User: This nanobody covers a patch of strands and loops, edged by a little helix, on ferrous iron transport protein A from Williamsia. What is that surface like?

Target: MSITTDRLRSRAVADHEVTIGEVAVSDLPLGTSAVVSRLCADADPSAARRFFDLGFAPGAEVVAVRRAPMRGPVVVRVAGYEIALRRRQADCIKVIAAA

Starting binder: QVQLVESGGGLVQAGDSLRLSCAASGRISPIAMMGWFRQALGKEREFVAVIFWRVSIAYYTDSVKGRFTISRDNAKNTVYLQMNSLKPEDTAVYYCARIEFQGYLKVTRSDEYAYWGQGTQVTVSS

Folding the sequences together gives this model.
Amino acid sequence: MSITTDRLRSRAVADHEVTIGEVAVSDLPLGTSAVVSRLCADADPSAARRFFDLGFAPGAEVVAVRRAPMRGPVVVRVAGYEIALRRRQADCIKVIAAA
Amino acid sequence: QVQLVESGGGLVQAGDSLRLSCAASGRISPIAMMGWFRQALGKEREFVAVIFWRVSIAYYTDSVKGRFTISRDNAKNTVYLQMNSLKPEDTAVYYCARIEFQGYLKVTRSDEYAYWGQGTQVTVSS
């Protein structure tokens, strides 16, 4: 294969890796699906229990639907319904997503 | 202890379809991922596809997108790889693999995966 790779092979040269990491749901890009990994219980264990009961259990799917400007509330879809989270609440829901 | 057993391989012609299955023993974590790698004769093992155990979020290598579909059946503790429009270049031993999320993971790298099956041969003739 001594032909130039300018048009075909240059598209195929990239070593494509998929990296999965943990972020707060408040940082999840809109329209992105992610998987709940854990809830912070450090400052407010009763809030963590309530969010677990609302469907934010490990392994649950969550999608960021929309976000108010200026680091405002985040609307997410979980367990078949949408819920608005204040920033402080969203910071404590950790999710797994592609980086 | 975890065991992964692949099945569904075989000899087919270009353009045919096959479905691979991987039955897992034991409990699988809600945040685990299960996937498929393949190794052609004389080549390194390469990533094919991976899916989260509890949700239908999946990732594919570029050469199989649109042709292969990974899925799972949690009740049967089984992950599947539906392979459509098979090409001779898809000829390989296909391995099922499992990884538990532990921080940041490069899910396309085989050395991240702790559990492997024995493999099933897929041969696609022209």

Expert: It is largely hydrophobic, with some acidic side chains. The binder's CDR1 and CDR2 loops rest against target residues including Val35, Pro58 and Ile96, while CDR3 runs along Glu17 to Glu22. Numbering is sequential along each chain and follows no antibody scheme. All structures and binding effects here are computed, and would take experiments to confirm.

User: Would Ile31Met with Arg54Glu strengthen the binder's grip?

Expert: No, the predicted grip is far weaker. In the parent, meaning the best design so far, Ile31 in CDR1 touches target Pro58 and Ile96, and Arg54 in CDR2 touches target Gly59. The mutant cannot be placed reliably. An added negative charge may suit this surface poorly, but either mutation could be responsible.

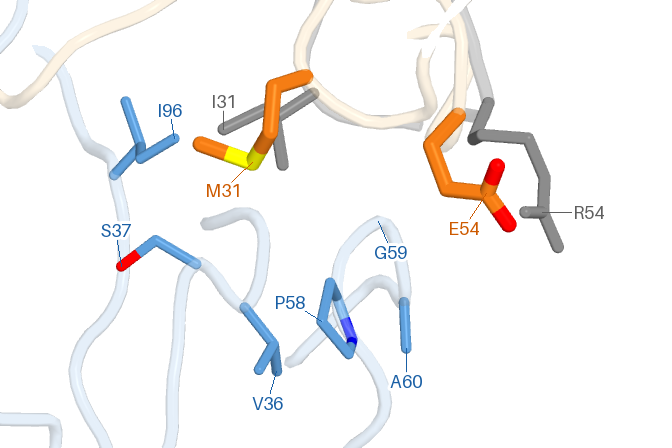
Ile31Met and Arg54Glu laid onto the parent's pose near target Pro58, Gly59 and Ile96, with old side chains gray, new ones orange and target residues blue. The close-ups each come from a single predicted structure, whose polar contacts are dashed; the discussion ignores those that don't recur across predictions.

User: Is Val55Tyr better, worse or the same as the parent?

Expert: Far worse, by prediction. Val55 in CDR2 sits against target Glu61, and with tyrosine no dependable binding arrangement emerges. The ring may be too bulky here.

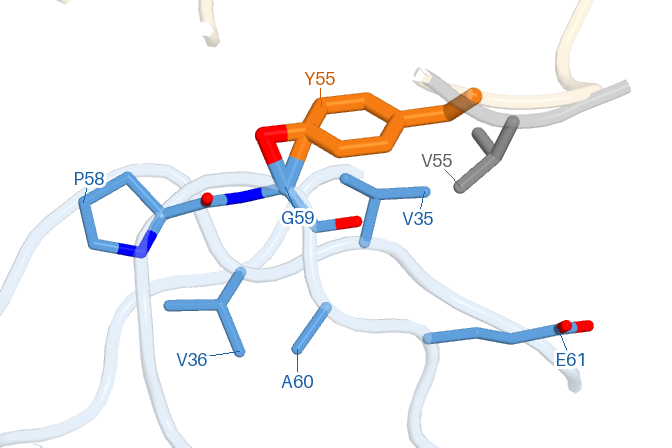
Val55Tyr beside target Val35, Ala60 and Glu61.

User: Suppose Ile99Leu and Tyr104Lys were present. Would this be a poorer binder?

Expert: No, it is predicted to be a better one, and it becomes the parent. Both positions are in CDR3. Residue 99 has no lasting contact with the target in either form. Tyr104 only grazes target Ile20, whereas Lys104 lies against Thr19, though binder Tyr59 loses touch with target Ile20. A flexible, positive side chain plausibly suits this acidic stretch, but its effect cannot be separated from that of Leu99.

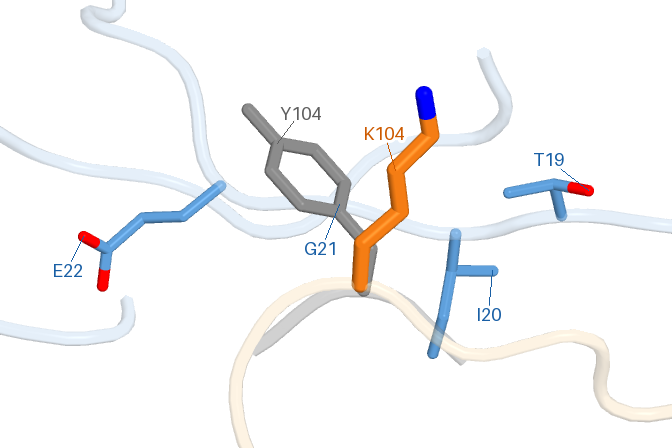
Tyr104Lys beside target Thr19, Ile20 and Glu22.

User: Evaluate Met33Leu: better binder, worse binder or equivalent?

Expert: A better binder in the model, so Leu33 is kept. In the parent, Met33 in CDR1 hardly reaches target Ile20, while leucine settles against it. The branched, less flexible side chain probably makes a snugger hydrophobic fit.

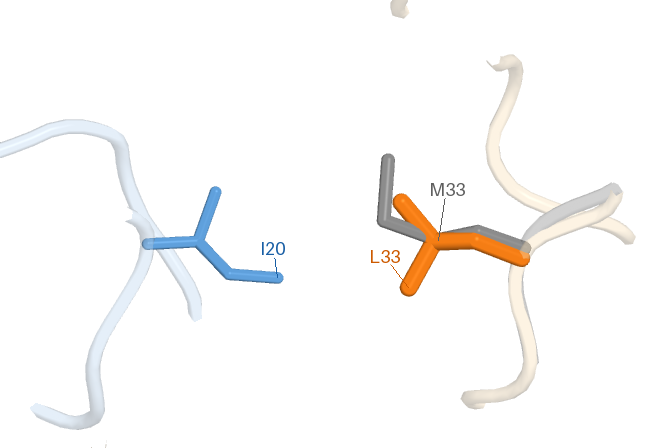
Met33Leu next to target Ile20.

User: For binding, is Phe101Met an upgrade or a downgrade?

Expert: A large predicted downgrade. Phe101 in CDR3 spans target Ile20, Gly21, Glu22 and Ile96. Methionine keeps all but Glu22, which suggests that a flexible hydrophobic chain cannot stand in for the broad, flat ring.

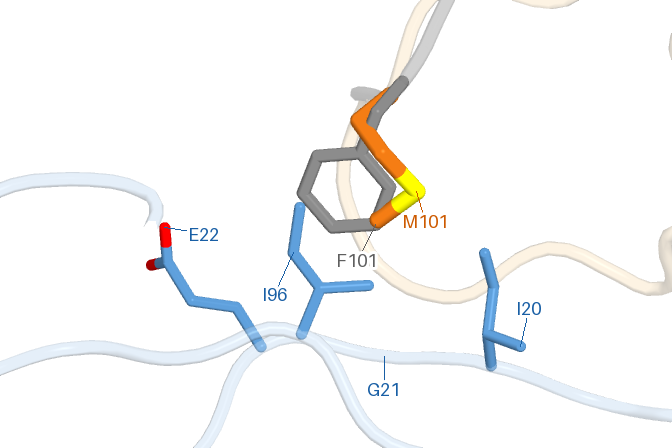
Phe101Met among target Ile20, Gly21, Glu22 and Ile96.

User: Would Tyr59Trp with Leu105Met tighten the hold on the target?

Expert: Yes, computed binding strengthens, and both are carried forward. In this parent, Tyr59 in CDR2 meets target Val18, Ile20 and Ala98, and tryptophan keeps Val18 and Ile20. Residue 105 in CDR3 retains its backbone hydrogen bond with target Ile20, while binder Thr108 loses contact with target Glu17. The larger ring may cover the hydrophobic pair better, but the contacts neither explain the gain nor assign it to one mutation.

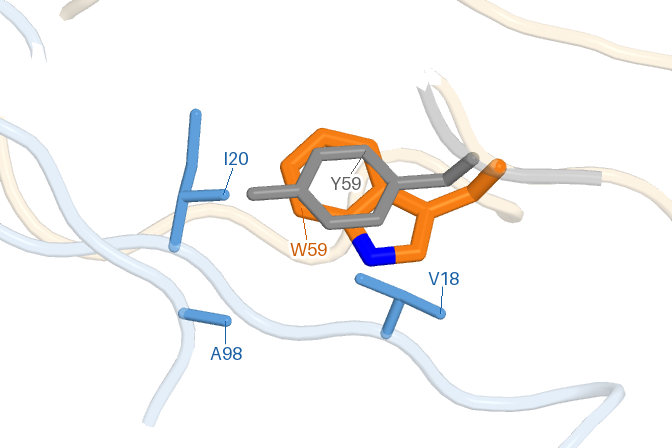
Tyr59Trp with target Val18, Ile20 and Ala98.

User: How does Phe52Leu with Val55Leu compare with the parent: better, worse or the same?

Expert: It is predicted to be much worse. In CDR2, Phe52 rests on target Val35 and Ile96, and Val55 on target Val35 and Glu61. The mutant has no trustworthy placement. Reshaping both side chains may spoil their shared fit, even though both stay hydrophobic.

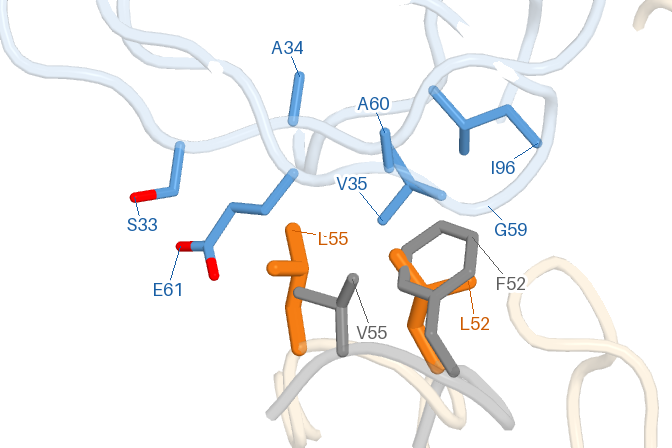
Phe52Leu and Val55Leu near target Val35, Glu61 and Ile96.

User: Suppose the binder carried Phe101Leu. Would it bind more poorly?

Expert: Yes, far more poorly in the model. Leucine still reaches target Ile20 and Ile96 but gives up Gly21 and Glu22. As with methionine, hydrophobicity alone seems insufficient.

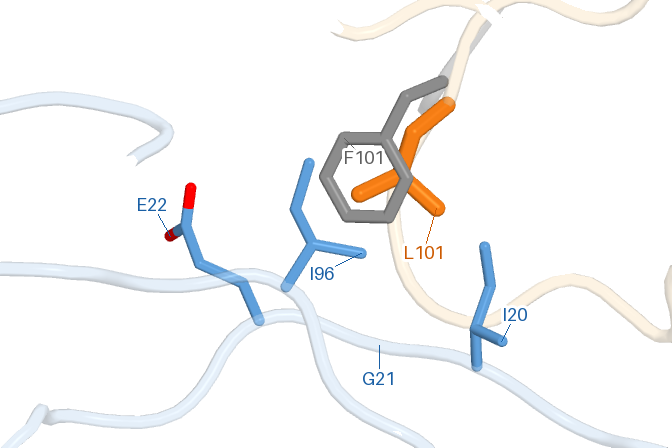
Phe101Leu with target Ile20, Gly21, Glu22 and Ile96.

User: Evaluate Phe52Tyr with Thr108Met: better, worse or equivalent?

Expert: About equivalent in predicted binding, so the parent stays. Tyr52 preserves the ring's contacts with target Val35 and Ile96. In CDR3, Met108 loses threonine's hydrogen bond to the backbone of target Val18, but touches His16 and Glu17 as well as Val18. Binder Trp59 also slips off target Ile20. Gains and losses may cancel.

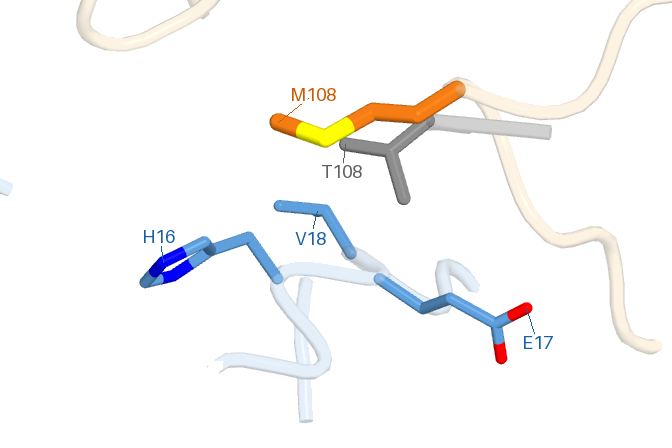
Thr108Met beside target His16, Glu17 and Val18.

User: Is Pro30Leu with Thr108Leu an upgrade or a downgrade?

Expert: A steep downgrade, as modelled. Residue 30 in CDR1 touches target Pro58 either way. Leu108 lies against target Glu17 and Val18 but cannot make threonine's hydrogen bond. Binder Ile31 shifts from target Pro58 to Ser37, and binder Leu33 and Trp59 both leave target Ile20, suggesting that the pair unsettles the wider interface.

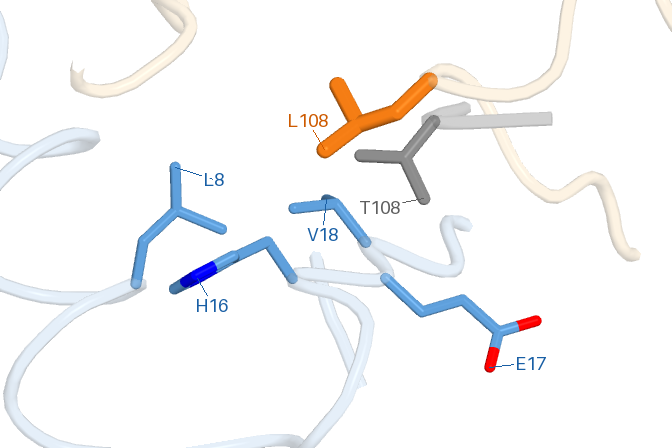
Thr108Leu near target His16, Glu17 and Val18.

User: Would Phe52Asp strengthen the grip?

Expert: No, it is expected to weaken it greatly. The ring that covers target Val35 and Ile96 is gone, and the binder's position becomes uncertain. Burying a small, charged side chain against those hydrophobic residues is probably costly.

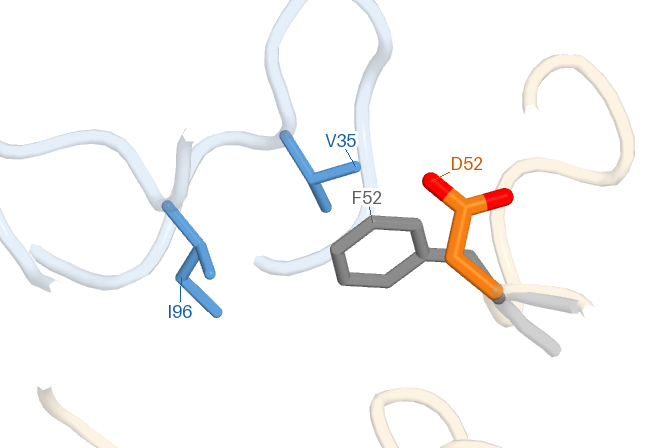
Phe52Asp laid onto the parent's pose, by target Val35 and Ile96.

User: Is Phe101Ser better, worse or the same for binding?

Expert: Worse, by prediction. Serine only brushes target Ile20 and Ile96 and loses Gly21 and Glu22, while binder Thr108 gains contact with target Glu17. Losing the ring is the likely cost, though the contacts do not explain why serine does less harm than methionine or leucine.

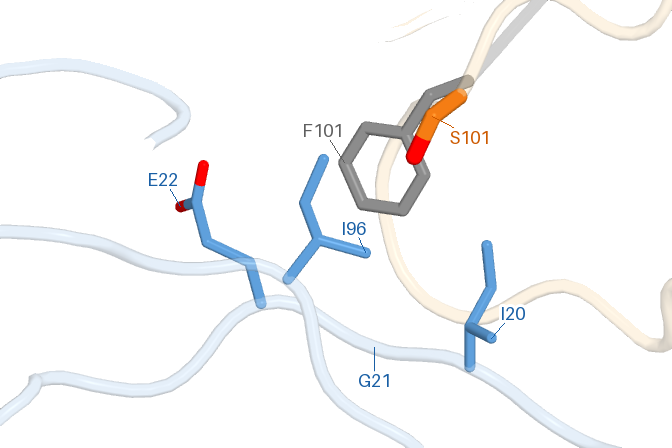
Phe101Ser among target Ile20, Gly21, Glu22 and Ile96.

User: Suppose Pro30Asp and Phe101Gln were present. Would the binder be poorer?

Expert: Yes, its computed binding is far poorer. Asp30 still touches target Pro58, but of the phenylalanine's partners Gln101 keeps only Ile96. The salt bridge from binder Lys106 to target Glu17 also disappears. This fits a need for the ring, although the new negative charge may contribute.

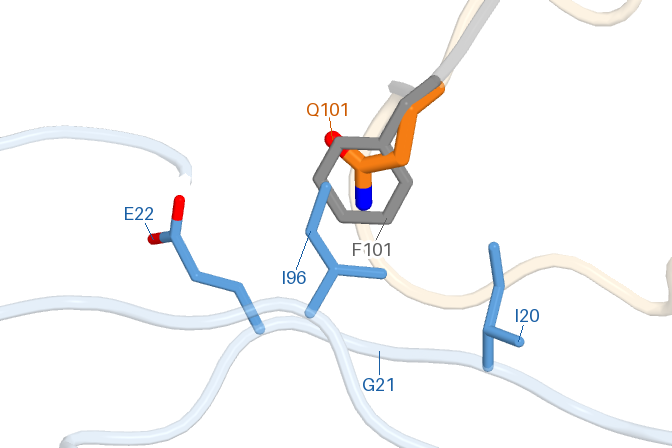
Phe101Gln with target Ile20, Gly21, Glu22 and Ile96.

User: Evaluate Ile31Pro with Phe101Tyr: better binder, worse or equivalent?

Expert: A far worse binder in the prediction. Pro31 keeps target Ile96 but loses Pro58. Tyr101 touches target Ile20 and Ile96, and trades close packing against Gly21 and Glu22 for a hydrogen bond to the Glu22 backbone. Proline may distort CDR1, or the hydroxyl may displace the ring, and this pair cannot tell those apart.

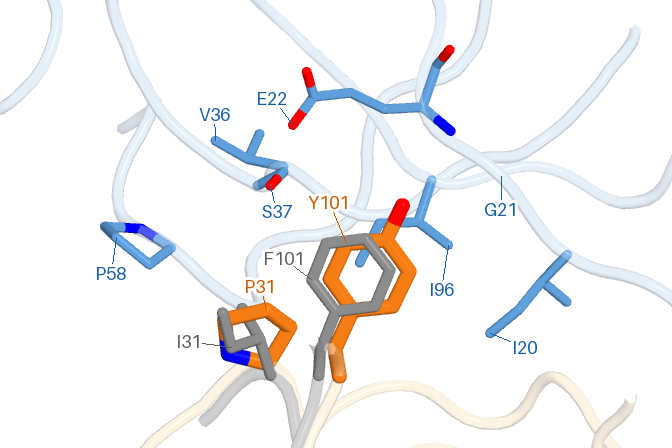
Ile31Pro and Phe101Tyr near target Ile20, Glu22, Pro58 and Ile96.

User: Is Met105Phe with Thr108Leu an upgrade or a downgrade?

Expert: A large downgrade in predicted binding. Phe105 keeps the backbone hydrogen bond with target Ile20 and also leans on that residue, while binder Leu108 and Arg109 gain contact with target Glu17. Threonine's hydrogen bond to target Val18 is lost, but the Met108 mutant loses it too and holds level. Leucine's shape may be the trouble, though it is never tried alone.

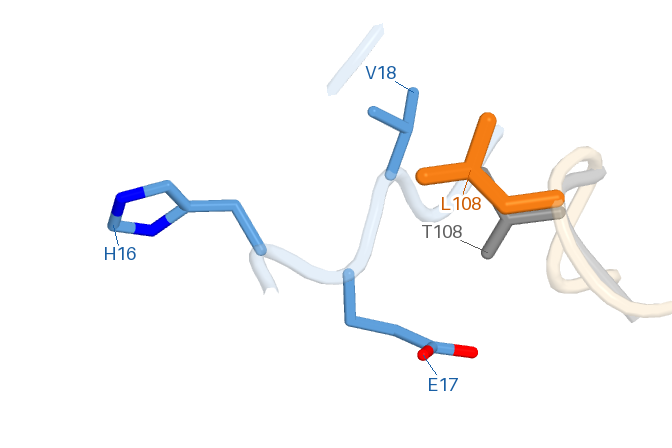
Thr108Leu beside target His16, Glu17 and Val18.

User: Would Pro30Leu with Gly103Ser strengthen binding?

Expert: No, modelled binding weakens. Leu30 keeps the contact with target Pro58. In CDR3, Gly103 skims target Ile20 and Gly21, and serine skims only Ile20. Binder Asp62 gains a hydrogen bond to target His16. These contacts hardly explain the loss, so proline or glycine may matter for loop shape.

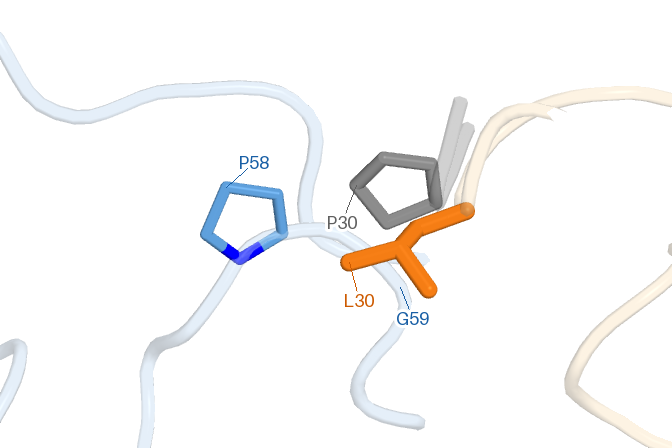
Pro30Leu next to target Pro58 and Gly59.

User: Is Phe52Arg better, worse or the same as the parent?

Expert: Much worse, as computed. Arginine keeps target Ile96 but loses Val35. Binder Leu33, Val55 and Ile57 also part from target Ile20, Glu61 and Ser33, respectively. A long, charged side chain on this hydrophobic spot probably disturbs its neighbors' fit.

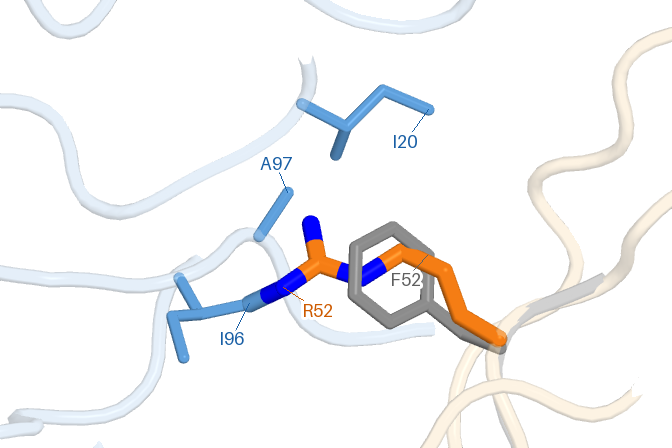
Phe52Arg, with the parent laid onto the mutant's pose, near target Ile20, Ile96 and Ala97.

User: Which design is best overall?

Expert: The one carrying Met33Leu, Tyr59Trp, Ile99Leu, Tyr104Lys and Leu105Met. It is predicted to bind far better than the starting design, and its interface is modelled with confidence.

Final binder: QVQLVESGGGLVQAGDSLRLSCAASGRISPIALMGWFRQALGKEREFVAVIFWRVSIAWYTDSVKGRFTISRDNAKNTVYLQMNSLKPEDTAVYYCARLEFQGKMKVTRSDEYAYWGQGTQVTVSS

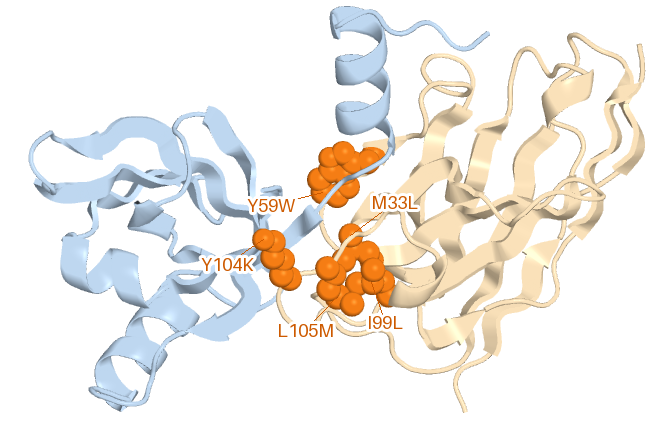
The whole final complex, with the target pale blue, the binder pale orange and the side chains that differ from the start as orange spheres.

User: What does this target want from a binder?

Expert: The predictions favor closely fitted hydrophobic cover over target Val18, Ile20, Val35 and Ile96. On the binder, that means phenylalanine at 101, leucine at 33 and an aromatic ring at 52, where tyrosine appears tolerable. Trp59 with Met105, and Lys104 with Leu99, are favored as pairs.

The favored design also lines CDR3 up along the target's backbone, with hydrogen bonds from binder Met105 to target Ile20 and from binder Val107 and Thr108 to target Val18. Binder Lys106 adds a salt bridge to target Glu17.

The predictions argue against charge at binder position 52, non-aromatic replacements at 101 and a bulky ring at 55. Less certainly, since the evidence comes from paired mutations, they favor keeping Pro30, Ile31, Arg54 and Gly103 and avoiding leucine at 108. Extra contacts alone do not ensure better predicted binding, and the shape of each side chain seems to matter as much as its hydrophobicity.